Side-chain swaps in a minibinder against a DUF4288 protein

A glutamate on a helix of the target was the meeting point for side chains from every helix of a 91-residue minibinder. Around it lay aromatic rings, a small hydrophobic patch and many more acidic groups. The target was a DUF4288 domain-containing protein from Bacteroidota. All the structures and outcomes described here were predicted by computer models, and none was checked by experiment.

Target sequence: MFQLNAHVLPSIDSSQFGKAKGAYAIIFINYADIDGAYALAKFYIEEDGWVIDEIEDEYLLFTSAEDVSDEYQQYYHEALETGYSMLFNCYEKDDLVD

Starting binder sequence: SAARRQRDKELFPIAQELQAQLARQETVEEGERFLADSYEETVRRFTPIYARDAEGTGESPATIERRARERVEGFMYALFALFLKELAARQ

The two are predicted to dock like this:
Amino acid sequence: MFQLNAHVLPSIDSSQFGKAKGAYAIIFINYADIDGAYALAKFYIEEDGWVIDEIEDEYLLFTSAEDVSDEYQQYYHEALETGYSMLFNCYEKDDLVD
Amino acid sequence: SAARRQRDKELFPIAQELQAQLARQETVEEGERFLADSYEETVRRFTPIYARDAEGTGESPATIERRARERVEGFMYALFALFLKELAARQ
């Protein structure tokens, strides 16, 4: 199981356009090859309505669920069943200064 | 989402079957031919799964089929990349 990390921006066709300025994505890919995992991640991110700003060159490899934090256990198991899972930590510009 | 998760849960076994069949090919040409020959049948299997996922959205059948084709193409690209590496390792 690979974990990839990306910075993404909403596409103009996305429900996030005009709401989120961008997101930090965590992507789990159930695949045997890292180059294939990057190609799949790019496809899944774009299909979900994002434009990729950067996919990080650094990745994590998990050989068992025991090495995955409790917070991410559900995403790991979803990727085992479906081939992938993603979570998006969206951010918006805050104009308020306090 | 729950609907997208259900769609991808139905797609994954089909993709795993395709990966296993591709791995049996012995040459680059055989692998390319296998994927080309499998493309339309794989699209036919993916399309009704995408159609169920799109129920109530108002999307046209042509748009649904296009999305299914794009998924098949993206997946076949990743499968072929892995196949080339595995084939090279046999030499």
């Amino acid at each position: 199981m690979f974990q990839l990390n990306a910075h993404v921006l909403p596409s103009i066709d996305s429900s996030q356009f005009g709401k989120a300025k961008g997101a930090y994505a965590i992507i789990f890919i159930n695949y045997a090859d890292i180059d294939g995992a990057y190609a799949l991640a790019k496809f899944y991110i774009e299909e979900d309505g994002w434009v990729i700003d950067e996919i990080e060159d650094e990745y994590l490899l998990f050989t068992s669920a025991e090495d995955v934090s409790d917070e991410y256990q559900q995403y790991y198991h979803e990727a085992l069943e479906t081939g992938y899972s993603m979570l998006f930590n969206c951010y918006e510009k805050d104009d308020l200064v306090d | 989402s729950a609907a997208r998760r259900q769609r991808d849960k139905e797609l994954f076994p089909i993709a795993q079957e395709l990966q296993a069949q591709l791995a049996r090919q012995e040459t680059v040409e055989e692998g390319e031919r296998f994927l080309a020959d499998s493309y339309e049948e794989t699209v036919r299997r993916f399309t009704p799964i995408y159609a169920r996922d799109a129920e109530g959205t108002g999307e046209s059948p042509a748009t649904i089929e296009r999305r299914a084709r794009e998924r098949v193409e993206g997946f076949m690209y990743a499968l072929f990349a892995l196949f080339l590496k595995e084939l090279a390792a046999r030499q």

That glutamate was target E47, which formed salt bridges with binder R7 and R71 and a hydrogen bond with binder Y50. The binder's first helix also lay against target E78 and the stretch from E81 to Y84. Its third helix ran from target F43 and Y44, past A39 and L40, to the loop carrying Y31 and D33. Each design made one or more swaps in the best binder so far, the incumbent, and was compared with it.

The first design, R71K, was predicted to be strongly deleterious. From the third helix, the arginine had rested against target F43 and Y44 while pairing with E47, and with lysine the binder had no reliable placement on the target. Since the positive charge was kept, the likely loss was arginine's flat guanidinium group, which can lie against aromatic rings and engage a carboxylate at the same time.

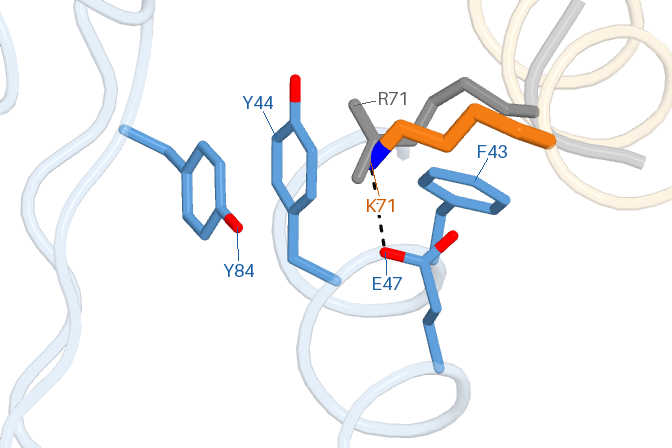
R71K with target F43, Y44, E47 and Y84, showing the old side chain in gray, the new one in orange and target residues in blue. Each close-up shows one of several predicted models, with close polar atoms joined by dashes; a bond that most other predictions lack is treated as absent in the text.

D8Y/K9H, in the first helix, was also predicted to be highly deleterious. Binder D8 had sat against target T82 and Y84 and hydrogen-bonded to the latter, whereas binder K9 had only grazed target E81 and T82. No convincing complex emerged. The aspartate had more to lose, but the design could not separate the two swaps.

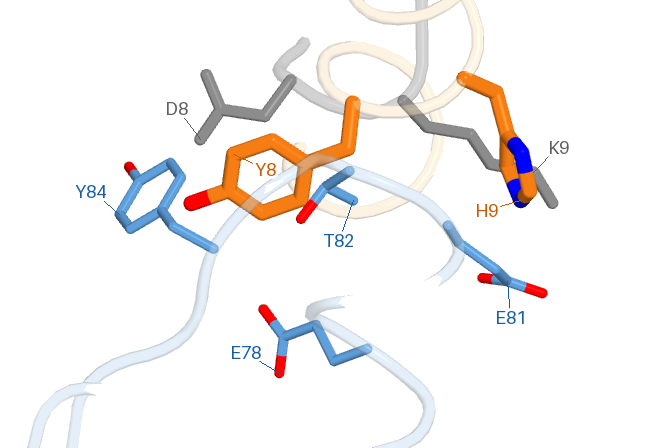
D8Y/K9H laid onto the earlier design's pose, near target E78, E81, T82 and Y84.

For F12S, the prediction was a large deleterious effect. The phenylalanine, one helical turn beyond binder D8, had covered target E81, T82 and G83, and the serine variant could not be docked with confidence. A small polar side chain probably left too little surface to bury against the end of that target helix.

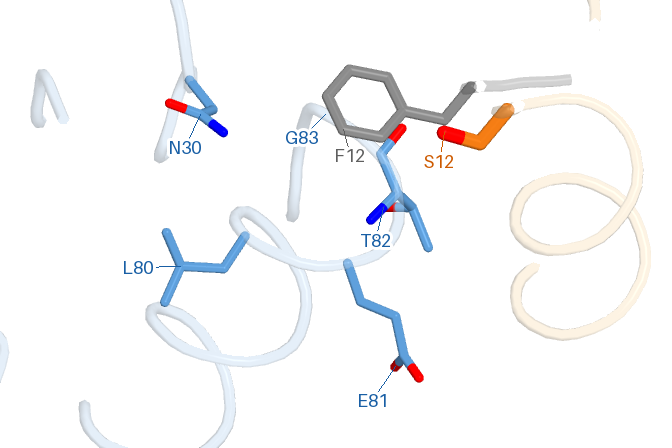
F12S beside target N30 and the stretch from L80 to G83.

D8W, made alone, was predicted to be severely deleterious, and left the binding mode uncertain. Tryptophan cannot accept a hydrogen bond from target Y84 as aspartate can, and it needs far more room beside target T82. Either the missing bond or the added bulk could have been responsible.

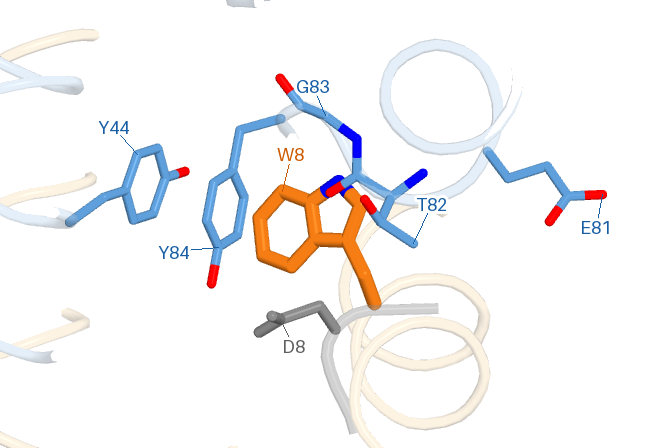
D8W superimposed on the earlier design's pose, with target Y44, T82 and Y84 among its neighbors.

The third-helix pair F75L/L79T was predicted to be neutral. Binder position 75 only brushed target L40, and position 79 only brushed target Y31, both before and after the swaps. These side chains apparently contributed little at this stage, and the starting design remained the incumbent.

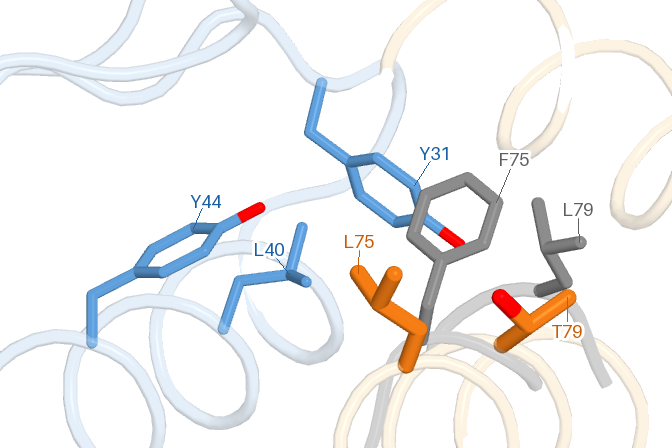
F75L/L79T with target Y31, L40 and Y44.

G74V was predicted to be strongly beneficial. The glycine, in the third helix, had scarcely reached target F43, but valine settled against target A39, L40 and F43. A turn away, binder A78 also gained packing against target Y31 and G36. The valine probably filled a gap over the hydrophobic patch and seated the helix more snugly, and replacing a flexible glycine may have steadied the helix as well. This design became the incumbent.

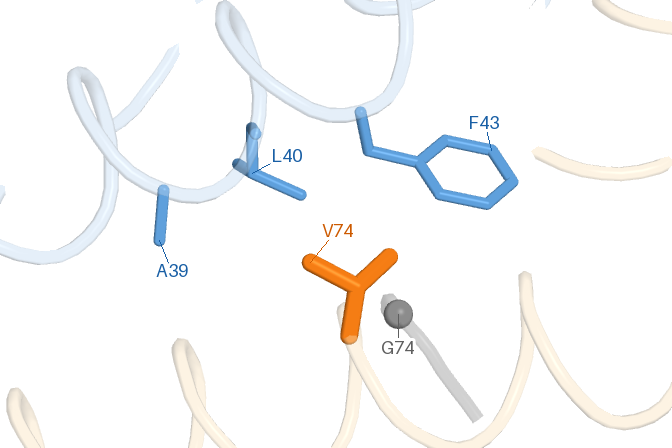
G74V facing target A39, L40 and F43.

On that background, R5K/A81L was predicted to be beneficial. In the first helix, lysine kept the arginine's contact with target E78 but gave up its salt bridge to target E81. In the third, where alanine had hardly met target D33, leucine extended far enough to lie against target D35. That added packing was a plausible source of the gain, although neither swap was made alone here. Both were carried forward.

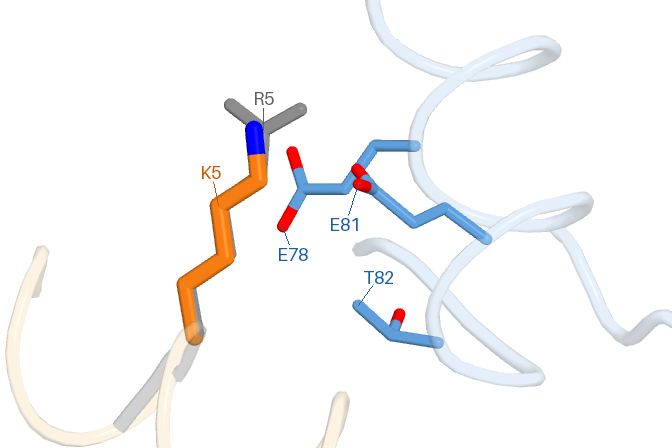
R5K next to target E78, E81 and T82.

The charge reversal R7E had a deleterious predicted effect. This first-helix position lost its salt bridge to target E47 and kept no lasting contact, and the nearby bridge between binder R4 and target D48 disappeared too. A glutamate facing these acidic residues was presumably repelled, which could explain why the disturbance spread to a neighbor.

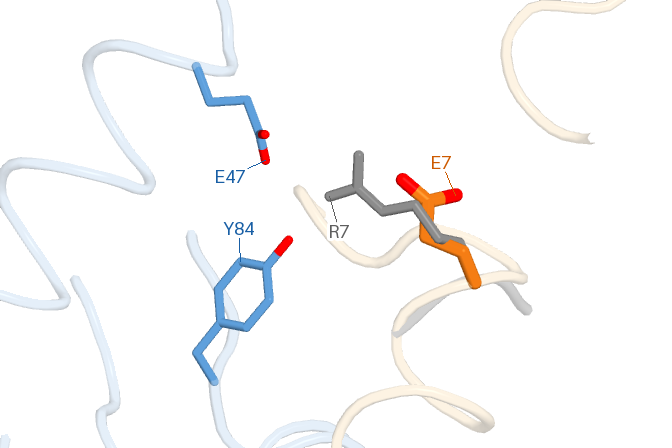
R7E with target E47 and Y84.

L81K was predicted to be deleterious. The binder's leucine had leaned on target D35, while lysine made only glancing contact with target D33 and D35. A positive charge beside aspartates looks attractive on paper, yet no salt bridge formed. Binder K85 already paired with those acids in the starting design, so the new lysine may have traded useful packing for a redundant charge. Leucine stayed.

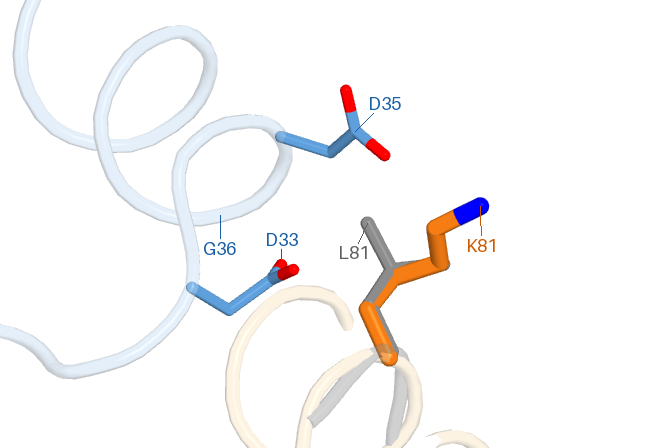
L81K near target D33, D35 and G36.

Another charge reversal, E70R, came out neutral in the prediction. From the third helix, arginine lay against target F43, which the glutamate had only skimmed. The contacts did not explain why this closer fit brought no gain, and the swap was not kept.

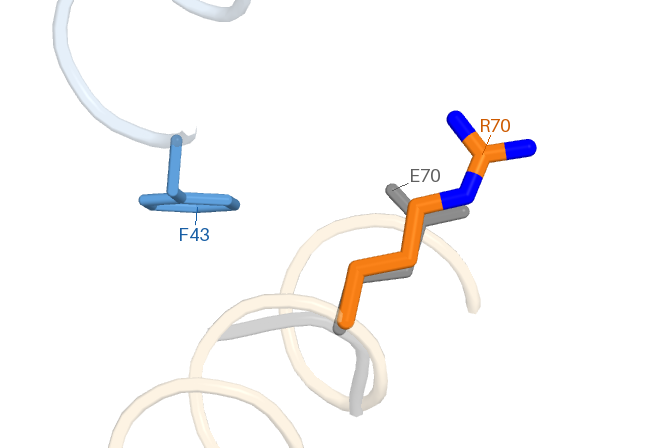
E70R alongside target F43.

A beneficial effect was predicted for L79H. In the incumbent, this third-helix leucine by now packed against target Y31 and shared a backbone hydrogen bond with it. Histidine preserved both interactions and added a further hydrogen bond to the same tyrosine, while binder F12 lost its contact with target E81. A ring able both to pack and to hydrogen-bond seemed well matched to a loop tyrosine, which has the same dual character. The design became the new incumbent.

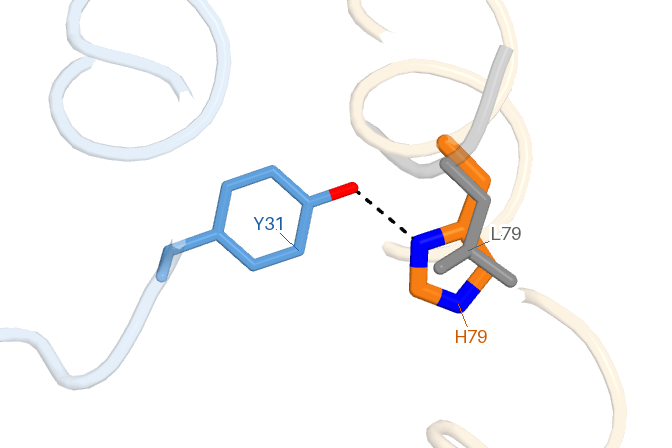
L79H beside target Y31.

D8I/Y77L was predicted to be strongly deleterious, with no dependable bound arrangement. Isoleucine removed the carboxylate that had bonded to target Y84, and leucine replaced a third-helix ring that had rested on target A39. The earlier D8W result cast suspicion on position 8, but a cost from Y77L could not be excluded.

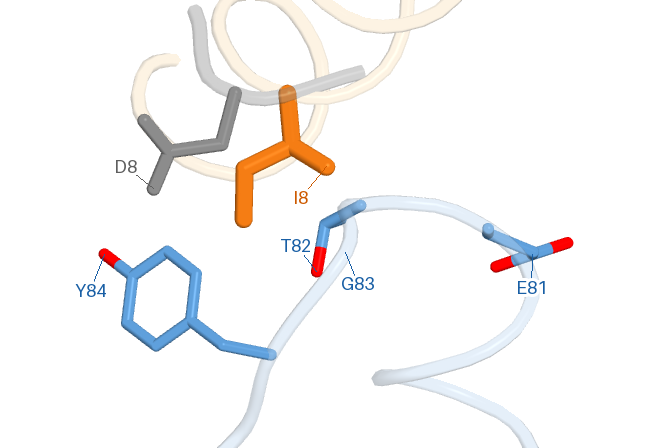
D8I laid onto the earlier design's pose, near target E81, T82, G83 and Y84.

D8E, which kept the charge and added one methylene group, was predicted to be deleterious. Glutamate still touched target T82 and Y84, but it lost the hydrogen bond and brought its negative charge close to target E47. Elsewhere, binder R4, F12 and E70 gained contact with target D48, E81 and F43, respectively, while binder V74 parted from target A39 and binder L82 from target Y31. Aspartate's shorter reach seemed to let it bond to the tyrosine while staying clear of the neighboring acid.

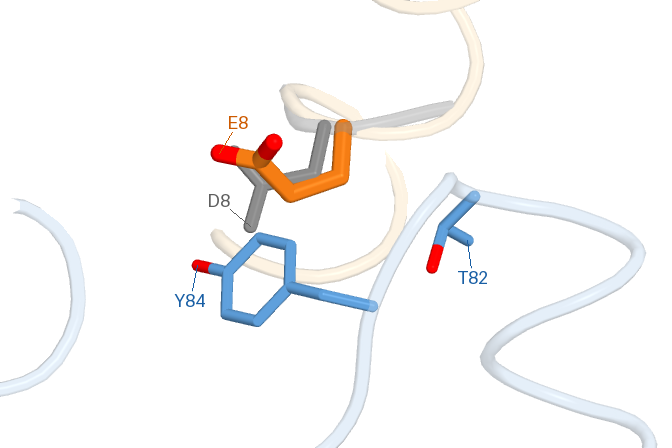
D8E with target T82 and Y84.

The prediction for K5R/Q21L was neutral. Binder K5, which in this incumbent formed a salt bridge with target E78, gave way to an arginine that still touched E78 but paired with target E81. Position 21, farther along the first helix, had no persistent target contact with either side chain. One salt bridge apparently stood in for another, hinting that A81L had mattered more in the earlier R5K/A81L pair. Neither new swap was retained.

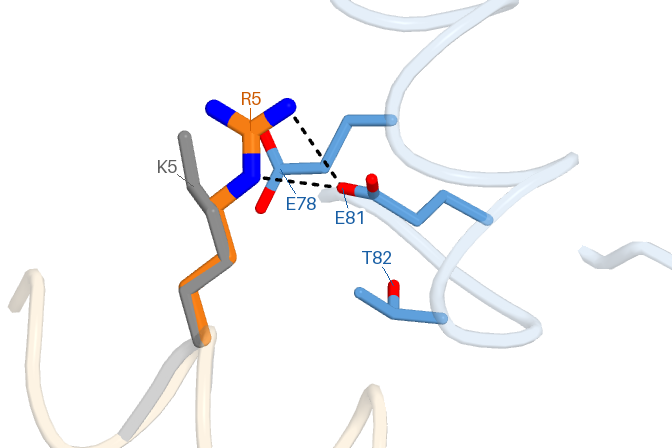
K5R among target E78, E81 and T82.

D8Y/A78M was predicted to be highly deleterious, and gave no trustworthy complex. Besides removing the aspartate that bonded to target Y84, it put a long side chain where the third helix ran close to the target. Binder A78 had fitted against target Y31, G36 and L40, with a backbone hydrogen bond to Y31. Methionine may have crowded that spot, though its effect could not be separated from that of D8Y.

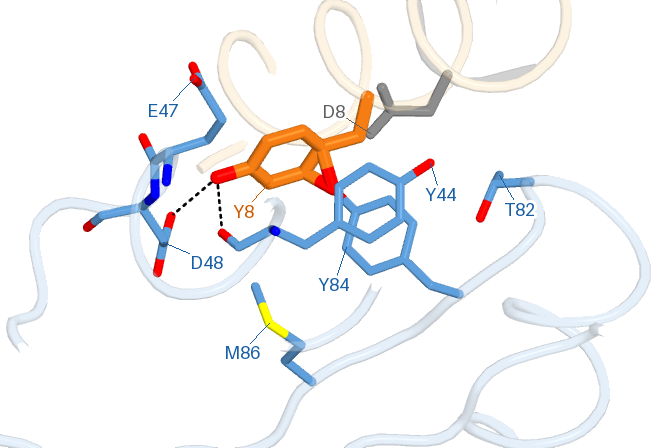
D8Y with target Y44, E47, D48, T82, Y84 and M86.

F12W was predicted to be neutral. The binder's phenylalanine now lay against target N30, T82 and G83, and tryptophan kept those contacts while also reaching target E81. There seemed to be room for a larger ring but no reward for it, so the incumbent stood.

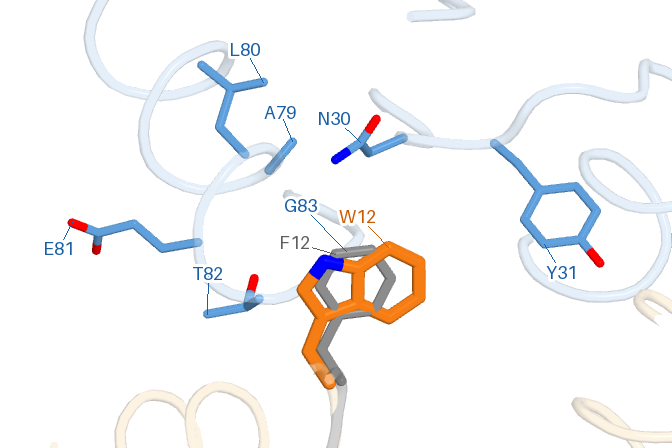
F12W near target N30, Y31 and the stretch from A79 to G83.

With K9R, the predicted effect was likewise neutral. In the incumbent, this first-helix lysine lay along target E81 and formed a salt bridge with it, and arginine did the same. Either positive side chain appeared to serve here, in contrast to binder position 71. Lysine was retained.

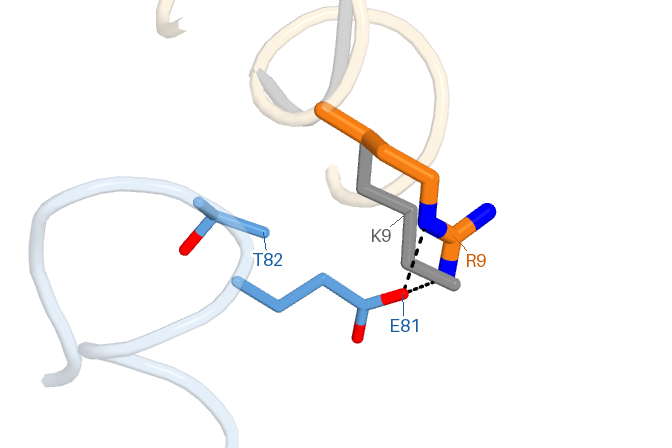
K9R beside target E81 and T82.

F12L was predicted to be neutral and did not displace the incumbent. Leucine no longer reached target N30 but still covered target T82 and G83. Taken with the serine and tryptophan variants, this suggested that position 12 needed a reasonably large hydrophobic side chain, which did not have to be aromatic.

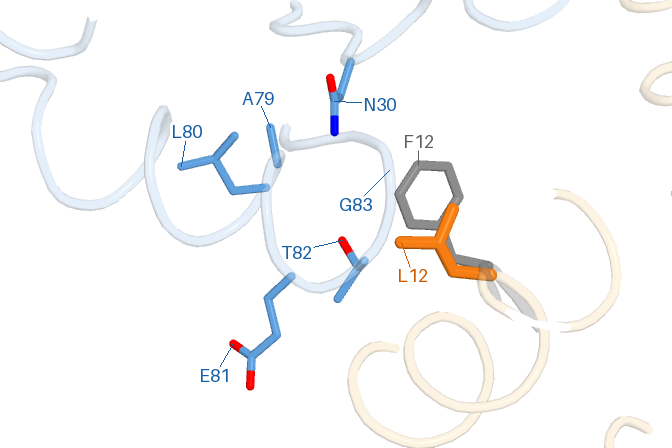
F12L with target N30 and the stretch from A79 to G83.

The best design overall carried R5K/G74V/L79H/A81L. Together these swaps were predicted to be strongly beneficial relative to the start, and the interface was modelled with confidence.

Best binder sequence: SAARKQRDKELFPIAQELQAQLARQETVEEGERFLADSYEETVRRFTPIYARDAEGTGESPATIERRARERVEVFMYAHFLLFLKELAARQ

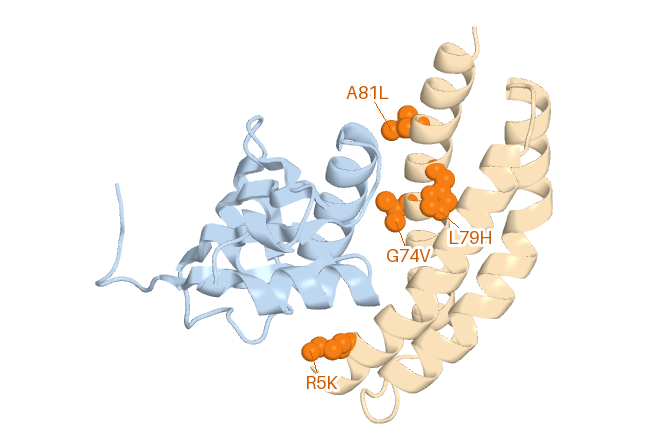
The whole final complex, with the target in pale blue, the binder in pale orange and the side chains that differ from the start as orange spheres.

Against this target, the predictions favored a third helix fitted closely over the hydrophobic patch. Valine at binder position 74, covering target A39, L40 and F43, gave the largest gain. Histidine at 79 offered target Y31 both packing and hydrogen bonding, and leucine at 81 suited target D35 better than lysine did. Alanine at binder position 78 sat in a close fit that probably called for a small residue, although it was never varied alone.

Around that core, the predictions favored arginine at binder position 71, against target F43, Y44 and E47, aspartate at 8 for the hydrogen bond to target Y84, and a sizeable hydrophobic residue at 12 over target T82 and G83. Positive side chains at binder positions 4, 5, 7, 9 and 85 met the acidic rim, with lysine and arginine apparently interchangeable at 5 and 9. The changes to avoid were lysine at 71 or 81, a longer or bulkier residue at 8, a small polar one at 12, and a negative charge at 7, facing target E47.